Mutations in a helical minibinder against dTDP-4-dehydrorhamnose 3,5-epimerase

The site on dTDP-4-dehydrorhamnose 3,5-epimerase from Mycobacteriales posed a mixed chemical problem. A helix bearing aspartates, a threonine and nonpolar residues lay beside loops rich in hydrophobic side chains. A binder had to cover the nonpolar surface without stripping water from polar groups and leaving them unpaired.

The target sequence, possibly a single domain of the protein, was: MGYAARFYPQEWDNGELYAAEPYSGIDWPLTDDEAAVAIGDWTDTGDLSFLRKHPGAPAAVKEWPGPFCIRIIAPDGLEVPYLV

The starting design, a 79-residue minibinder, was: SEEEEEKRRIKQVLRKFARLTHKLLKRAVEEGKISAKVALDLRVEALAKLQDIKETARDVEEVERKAPLVYEDVIAKVQ

A model of the two together, with the target as the first chain:
């Protein structure tokens, strides 16, 4: 089990601390190098939208016309947090 | 507001130590002390600890006390 991207077909408000339940999402695997790049220096924007163009991204993700967000899933199944 | 200013200060402290941790791990990989995989996993672990501090700390002073400890733990692991 490795890292994965998870696509949610709706945007979350990350401006507040909250304990929202995980949305149903669409996952695809990332290599360790891809995950490291995506996590990056999270003091930047934290914009993961470039992952929609990843060759492993399902067509539903690539073609989604509405608001969305993407998270990184660690091998233990938990989302890598964004501290912003 | 006073609450908004405290949230801003907490974010600044957490970002500081997340950034220091990232730089430390990047240097440790460059120096051959740890693998890139180990560095990635340690970085993710540190981010989880900083998030737990954000969620559980009562005030900015507790964050200022606890966040450096996450960084210090990583220092110990890469020496």
């Amino acid at each position: 089990m490795g890292y994965a991207a998870r696509f949610y077909p709706q945007e979350w408000d990350n401006g507040e601390l909250y304990a929202a339940e995980p949305y149903s999402g669409i996952d695809w695997p990332l290599t360790d190098d891809e995950a490291a790049v995506a996590i990056g220096d999270w003091t930047d924007t934290g914009d993961l939208s470039f992952l929609r163009k990843h060759p492993g991204a399902p067509a539903a993700v690539k073609e989604w016309p509405g608001p969305f967000c993407i998270r990184i899933i660690a091998p233990d199944g938990l989302e890598v947090p964004y501290l912003v | 507001s006073e609450e908004e200013e405290e949230k801003r200060r907490i974010k600044q402290v957490l970002r500081k130590f997340a950034r220091l941790t990232h730089k430390l791990l990047k240097r440790a990989v460059e120096e051959g002390k740890i693998s890139a995989k180990v560095a990635l996993d340690l970085r993710v672990e540190a981010l989880a600890k900083l998030q737990d501090i954000k969620e559980t700390a009562r005030d900015v002073e507790e964050v200022e006390r606890k966040a450096p400890l996450v960084y210090e733990d990583v220092i110990a692991k890469v020496q």

All structures and binding outcomes described here were computed, not measured.

The starting interface lay along the binder's second helix. Binder K37 formed a salt bridge with target D32, and binder D41 hydrogen-bonded to target Y3. Binder L40 lay against target Y3, D32 and A36, R43 against target I39, and V44 against target Y3 and V80. Binder L47, L50 and Q51 together covered target P81 and L83. Each mutant was compared with the baseline, the best design up to that point. All mutations were in the binder.

(1) R15K was predicted to be beneficial and was carried forward. The arginine, in the first helix, had only grazed target T43 and V84, whereas the lysine rested against target L83. Its slimmer end may have let its methylene groups settle on the leucine without any change in charge.

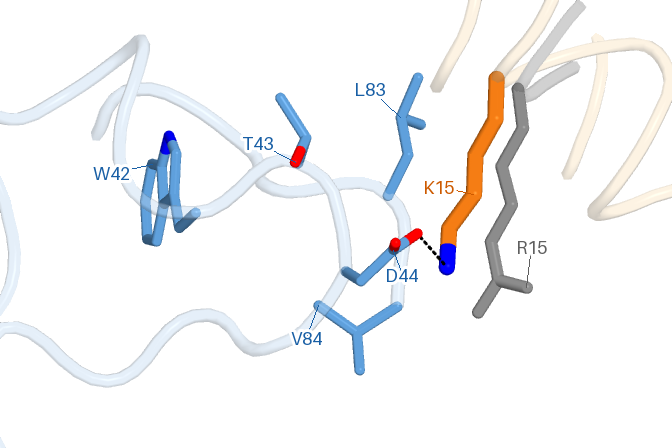
R15K is shown with target T43, D44, L83 and V84, with the old side chain in gray, the new one in orange and target residues in blue. Throughout, dashed lines are the polar contacts of just the one model drawn; the text follows the consensus of the predictions, so the two can differ.

(2) K15S gave a poorer predicted binder, and lysine stayed. Serine made only marginal contact with target L83 and V84, probably because it was too short to supply the nonpolar surface that lysine had offered.

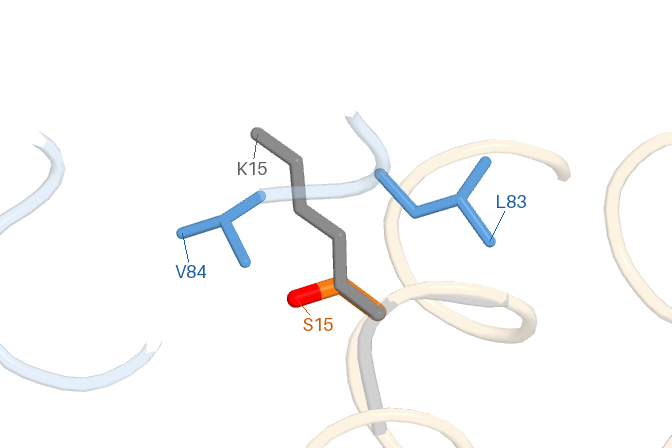
K15S is shown near target L83 and V84, with the old binder laid onto the new pose.

(3) K11S+R19K+L40V was predicted to be severely damaging. In the baseline, binder K11 had touched target V84, R19 had skirted target T43 and D44, and L40 had sat among target Y3, D32 and A36. The mutant could not be placed reliably on the target, so its contacts were unknown, and no single mutation could be blamed.

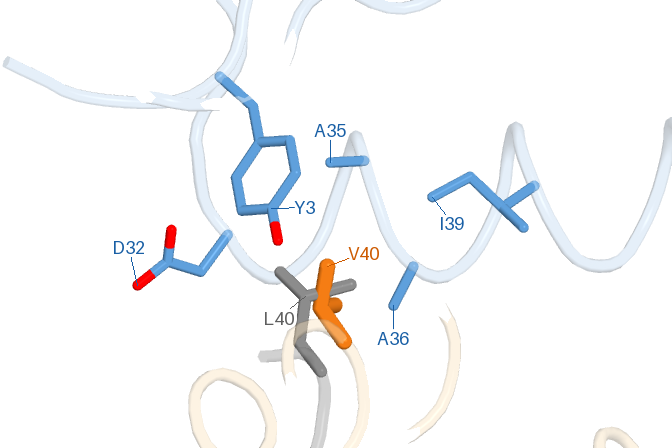
L40V is shown with target Y3, D32, A35, A36 and I39.

(4) With K15R+K37E+K54F, computed binding went down sharply. The set reversed the earlier gain at position 15, put a negative charge where K37 had met target D32, and removed a lysine at the edge of target V84. Repulsion from D32 was a plausible contributor, but no dependable model of the complex emerged to support it.

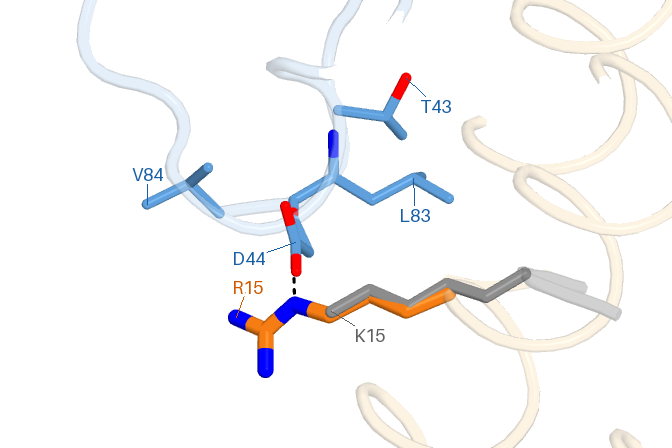
K15R is shown with target T43, D44, L83 and V84.

(5) R43H was expected to help and entered the baseline. The histidine, in the second helix, kept arginine's contact with target I39 and added a hydrogen bond to target T43. A compact ring with polar nitrogens apparently suited this pairing of a hydrophobic side chain and a hydroxyl. Elsewhere, binder H22 gained a hydrogen bond to target D44, K37 regained its salt bridge with target D32, and Q51 returned to target L83. Binder K15 left target L83, and D41 lost its bond to target Y3.

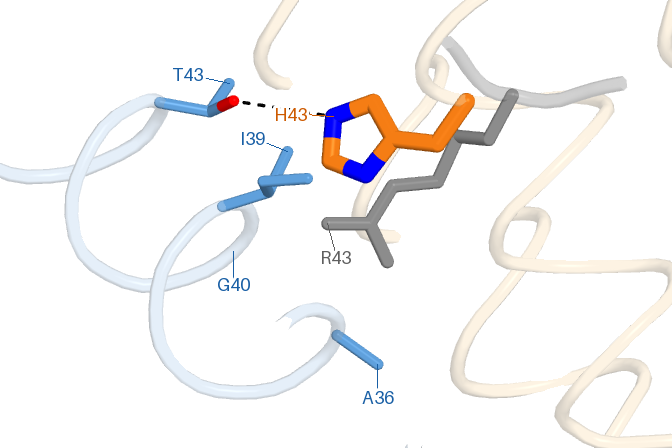
R43H is shown with target A36, I39, G40 and T43.

(6) L14A+A36T+A48H produced a better predicted binder, and all three mutations were kept. Binder H48 lay against target P81, which alanine had hardly reached, while positions 14 and 36 remained peripheral. A ring against proline could have explained the gain, but H48 was not tested alone. The improvement came even though binder K37 lost its hold on target D32 and binder E55 approached the like-charged target E16.

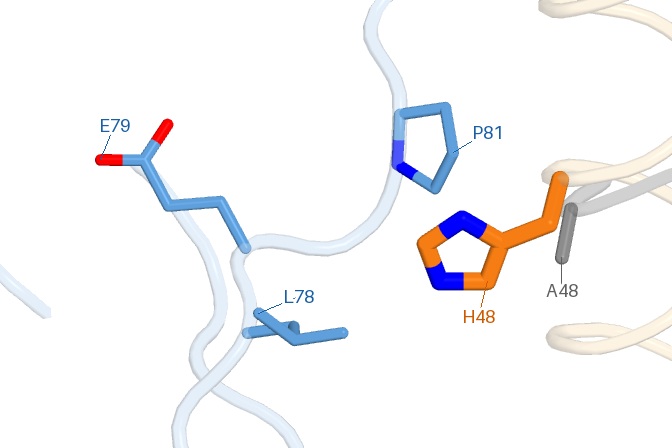
A48H is shown with target L78, E79 and P81.

(7) H22S+T36Q+H43L was predicted to be strongly deleterious. In the first helix, S22 gave up histidine's hydrogen bond to target D44 and its close fit against target G40. Binder L43 still touched target I39 but could not bond to target T43. New contacts, including Q36 against target A36, did not compensate. The lost hydrogen bonds were a likely cause, although the mutations were not separated here.

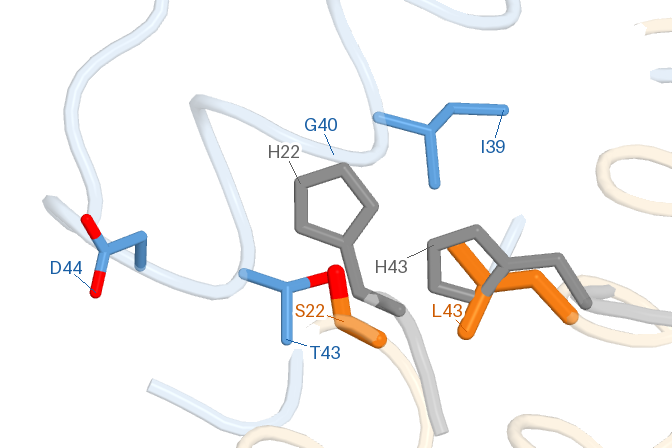
H22S+H43L is shown with target I39, G40, T43 and D44.

(8) P68R was expected to hurt and was dropped. Neither residue at this third-helix position made lasting contact with the target. The only change at the interface, binder E55 moving away from target E16, did not explain the result.

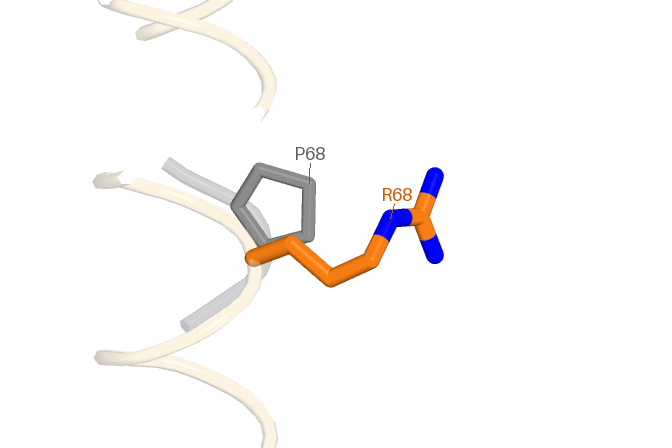
P68R is shown with no target residue close enough to be drawn.

(9) R19Q was predicted to be neutral, so the baseline kept arginine. Glutamine preserved the contact with target T43 and the hydrogen bond to the backbone of target D44, though it no longer lay against D44. A positive charge therefore seemed unnecessary at this first-helix position.

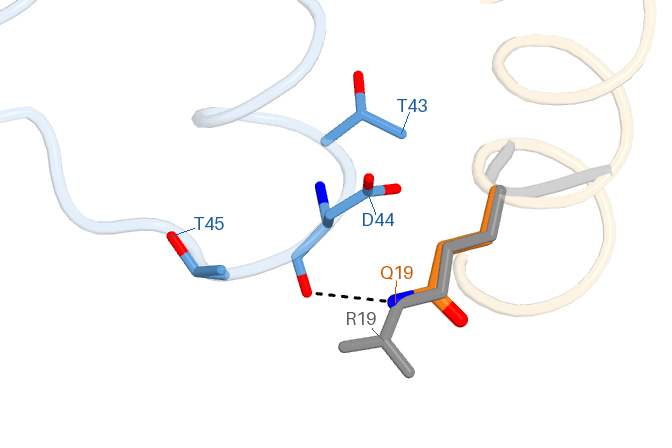
R19Q is shown with target T43, D44 and T45.

(10) For K15Y+L50F, computed binding went down. Tyrosine retained lysine's contact with target V84, reached target T43 and hydrogen-bonded to the backbone of target T43 and D44, while binder R19 lost its own bond to that backbone. Binder F50 met target L83, as leucine had. The larger rings may have fitted less comfortably, but the contacts gave no clear explanation.

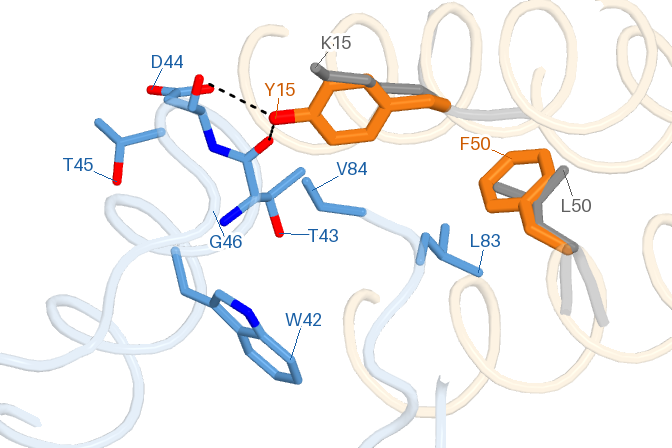
K15Y+L50F is shown with target T43, D44, L83 and V84.

(11) H22S alone was predicted to be damaging. Serine touched target T43 but lost the contact with target G40 and the hydrogen bond to target D44. A new salt bridge from binder K26 to target D44 did not make up the difference. Histidine probably served by both covering the glycine and reaching the aspartate. The penalty was smaller than in mutant 7, suggesting that T36Q, H43L or both had added to that loss.

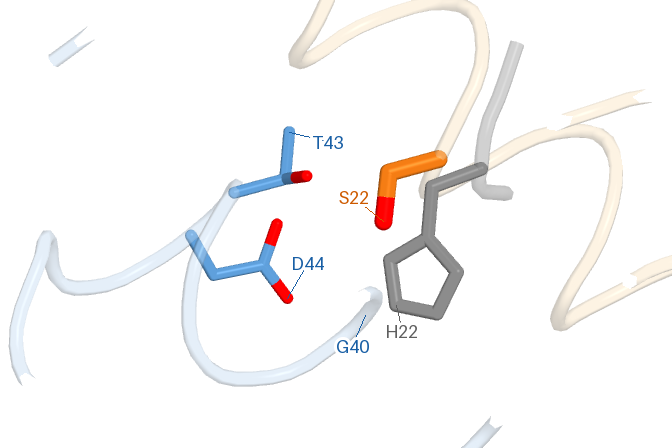
H22S is shown with target G40, T43 and D44.

(12) K37A+K54M was a poorer predicted binder. Position 37 stayed at the margin of target D32. Methionine kept K54's contact with target L83 but lacked the amino group to bond to the backbone of target Y82. Binder R19 and H22 also lost their hydrogen bonds to target D44, although T36 gained one to target D33. The lost bonds, or the removal of positive charge facing an acidic target, may have been responsible.

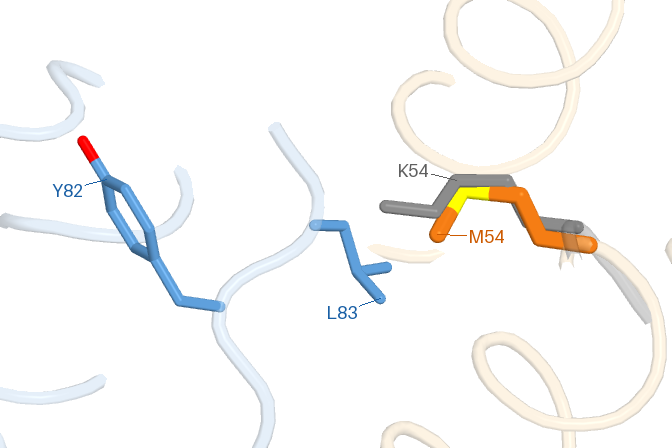
K54M is shown with target Y82 and L83.

(13) R19Y+T36K+L40Y was expected to hurt greatly. Binder R19 had engaged target T43 and D44, T36 had been peripheral, and L40 had nestled among target Y3, D32, A35 and A36. Tyrosine may have been too large for that last space, but the mutant's position on the target was too uncertain to tell.

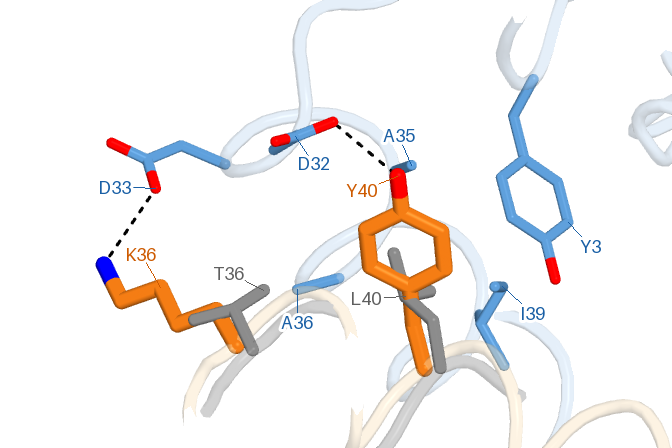
T36K+L40Y is shown with target Y3, D32, D33, A35, A36 and I39.

(14) R19Q+L40N was predicted to be advantageous and became the baseline. Binder N40 kept leucine's contacts with target Y3, A35 and A36 and also reached target I39. It hydrogen-bonded to the backbone of target D32, and its own backbone bonded to target Y3. Nearby, binder T36 bonded to target D33, D41 bonded to target Y3, and K37 returned to target D32. Binder Q19 only brushed target T43 and D44. Because R19Q alone had been neutral on the same baseline, the gain most likely came from L40N, whose small amide could occupy the space while satisfying the target backbone.

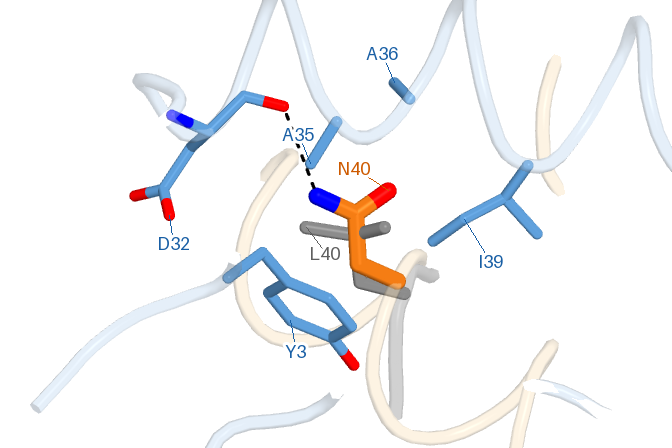
L40N is shown with target Y3, D32, A35, A36 and I39.

(15) A14L+L47N was predicted to be deleterious. Position 14 stayed on the fringe of target L83. Binder N47 exchanged leucine's contacts with target P81 and L83 for a hydrogen bond to target T43, and binder Q51 also left L83. Uncovering this hydrophobic patch probably cost more than the bond returned, though L47N was not tested alone.

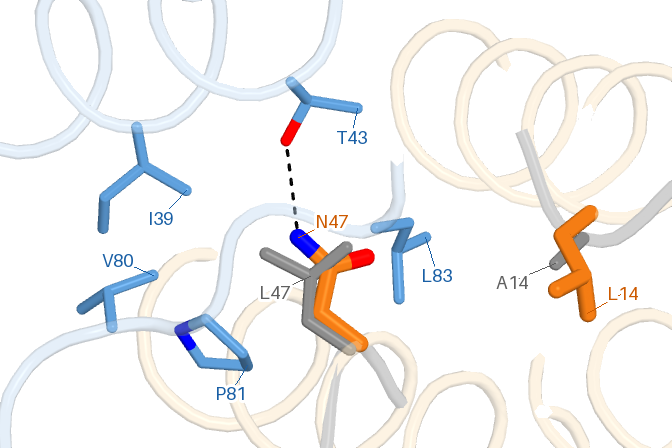
A14L+L47N is shown with target T43, P81 and L83.

(16) With T36V+L47F+Q51H, computed binding went down. Binder F47 kept target P81 and L83 and spread onto target W42, T43 and V80. However, V36 could not hydrogen-bond to target D33, H51 touched target P81 but no longer L83, and binder H22 lost its bond to target D44. These losses may have outweighed the broader contact, or the larger ring may have displaced its neighbours.

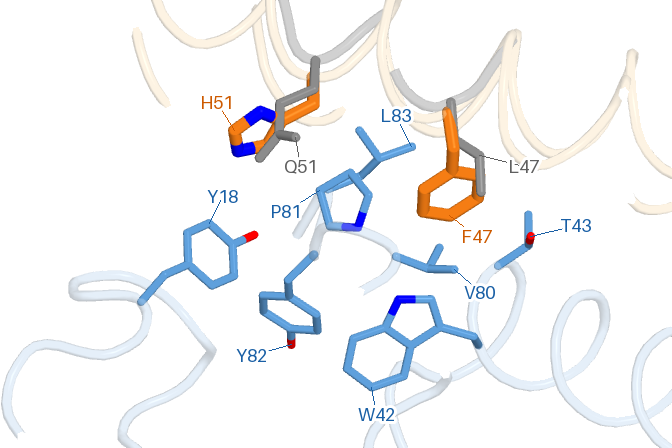
L47F+Q51H is shown with target W42, T43, V80, P81 and L83.

(17) K37R was predicted to be tolerated, with no clear gain, and lysine was retained. Both side chains rested on target D32, suggesting that either long, positively charged residue suited this acidic edge.

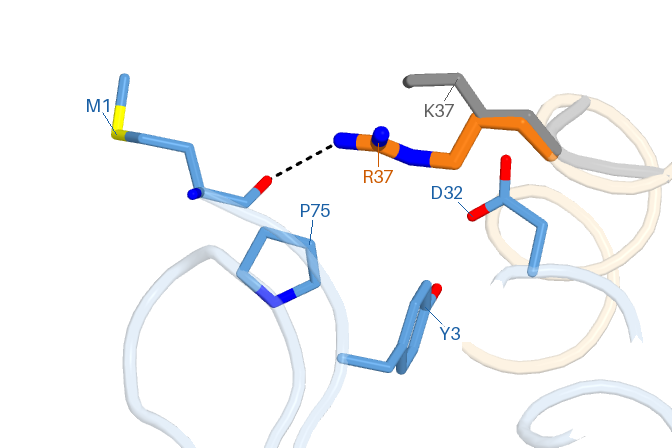
K37R is shown with target M1, Y3, D32 and P75.

The best design was mutant 14, which carried L14A+R15K+R19Q+A36T+L40N+R43H+A48H relative to the start. It was a far better predicted binder than the starting design, and its interface was modelled with confidence.

Its sequence was: SEEEEEKRRIKQVAKKFAQLTHKLLKRAVEEGKISTKVANDLHVEALHKLQDIKETARDVEEVERKAPLVYEDVIAKVQ

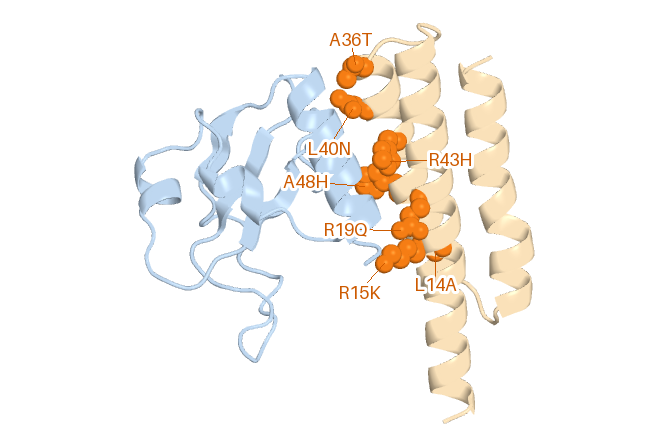
The final complex is shown with the target in pale blue, the binder in pale orange and the side chains that differ from the start as orange spheres.

Along the target helix, the predictions favored compact polar side chains that both fitted closely and formed hydrogen bonds. The best-supported were binder N40, between target Y3 and the D32 backbone, H43 on target I39 and T43, and H22 over target G40 and D44. Around them, binder T36 and D41 bonded to target D33 and Y3, respectively, and either lysine or arginine served at position 37. Lysine was preferred to arginine or serine at position 15, although it made no steady contact in the final complex.

Over the target loop from V80 to L83, the predictions favored nonpolar cover from binder V44, L47 and L50, flanked by H48, Q51 and K54. This evidence was weaker, since V44 was never varied and the others changed only in combinations. The predictions disfavored serine at binder position 22. They also disfavored combinations that put valine or tyrosine at 40, leucine at 43, asparagine at 47 or phenylalanine at 47 or 50, or that removed the positive charges at 37 and 54.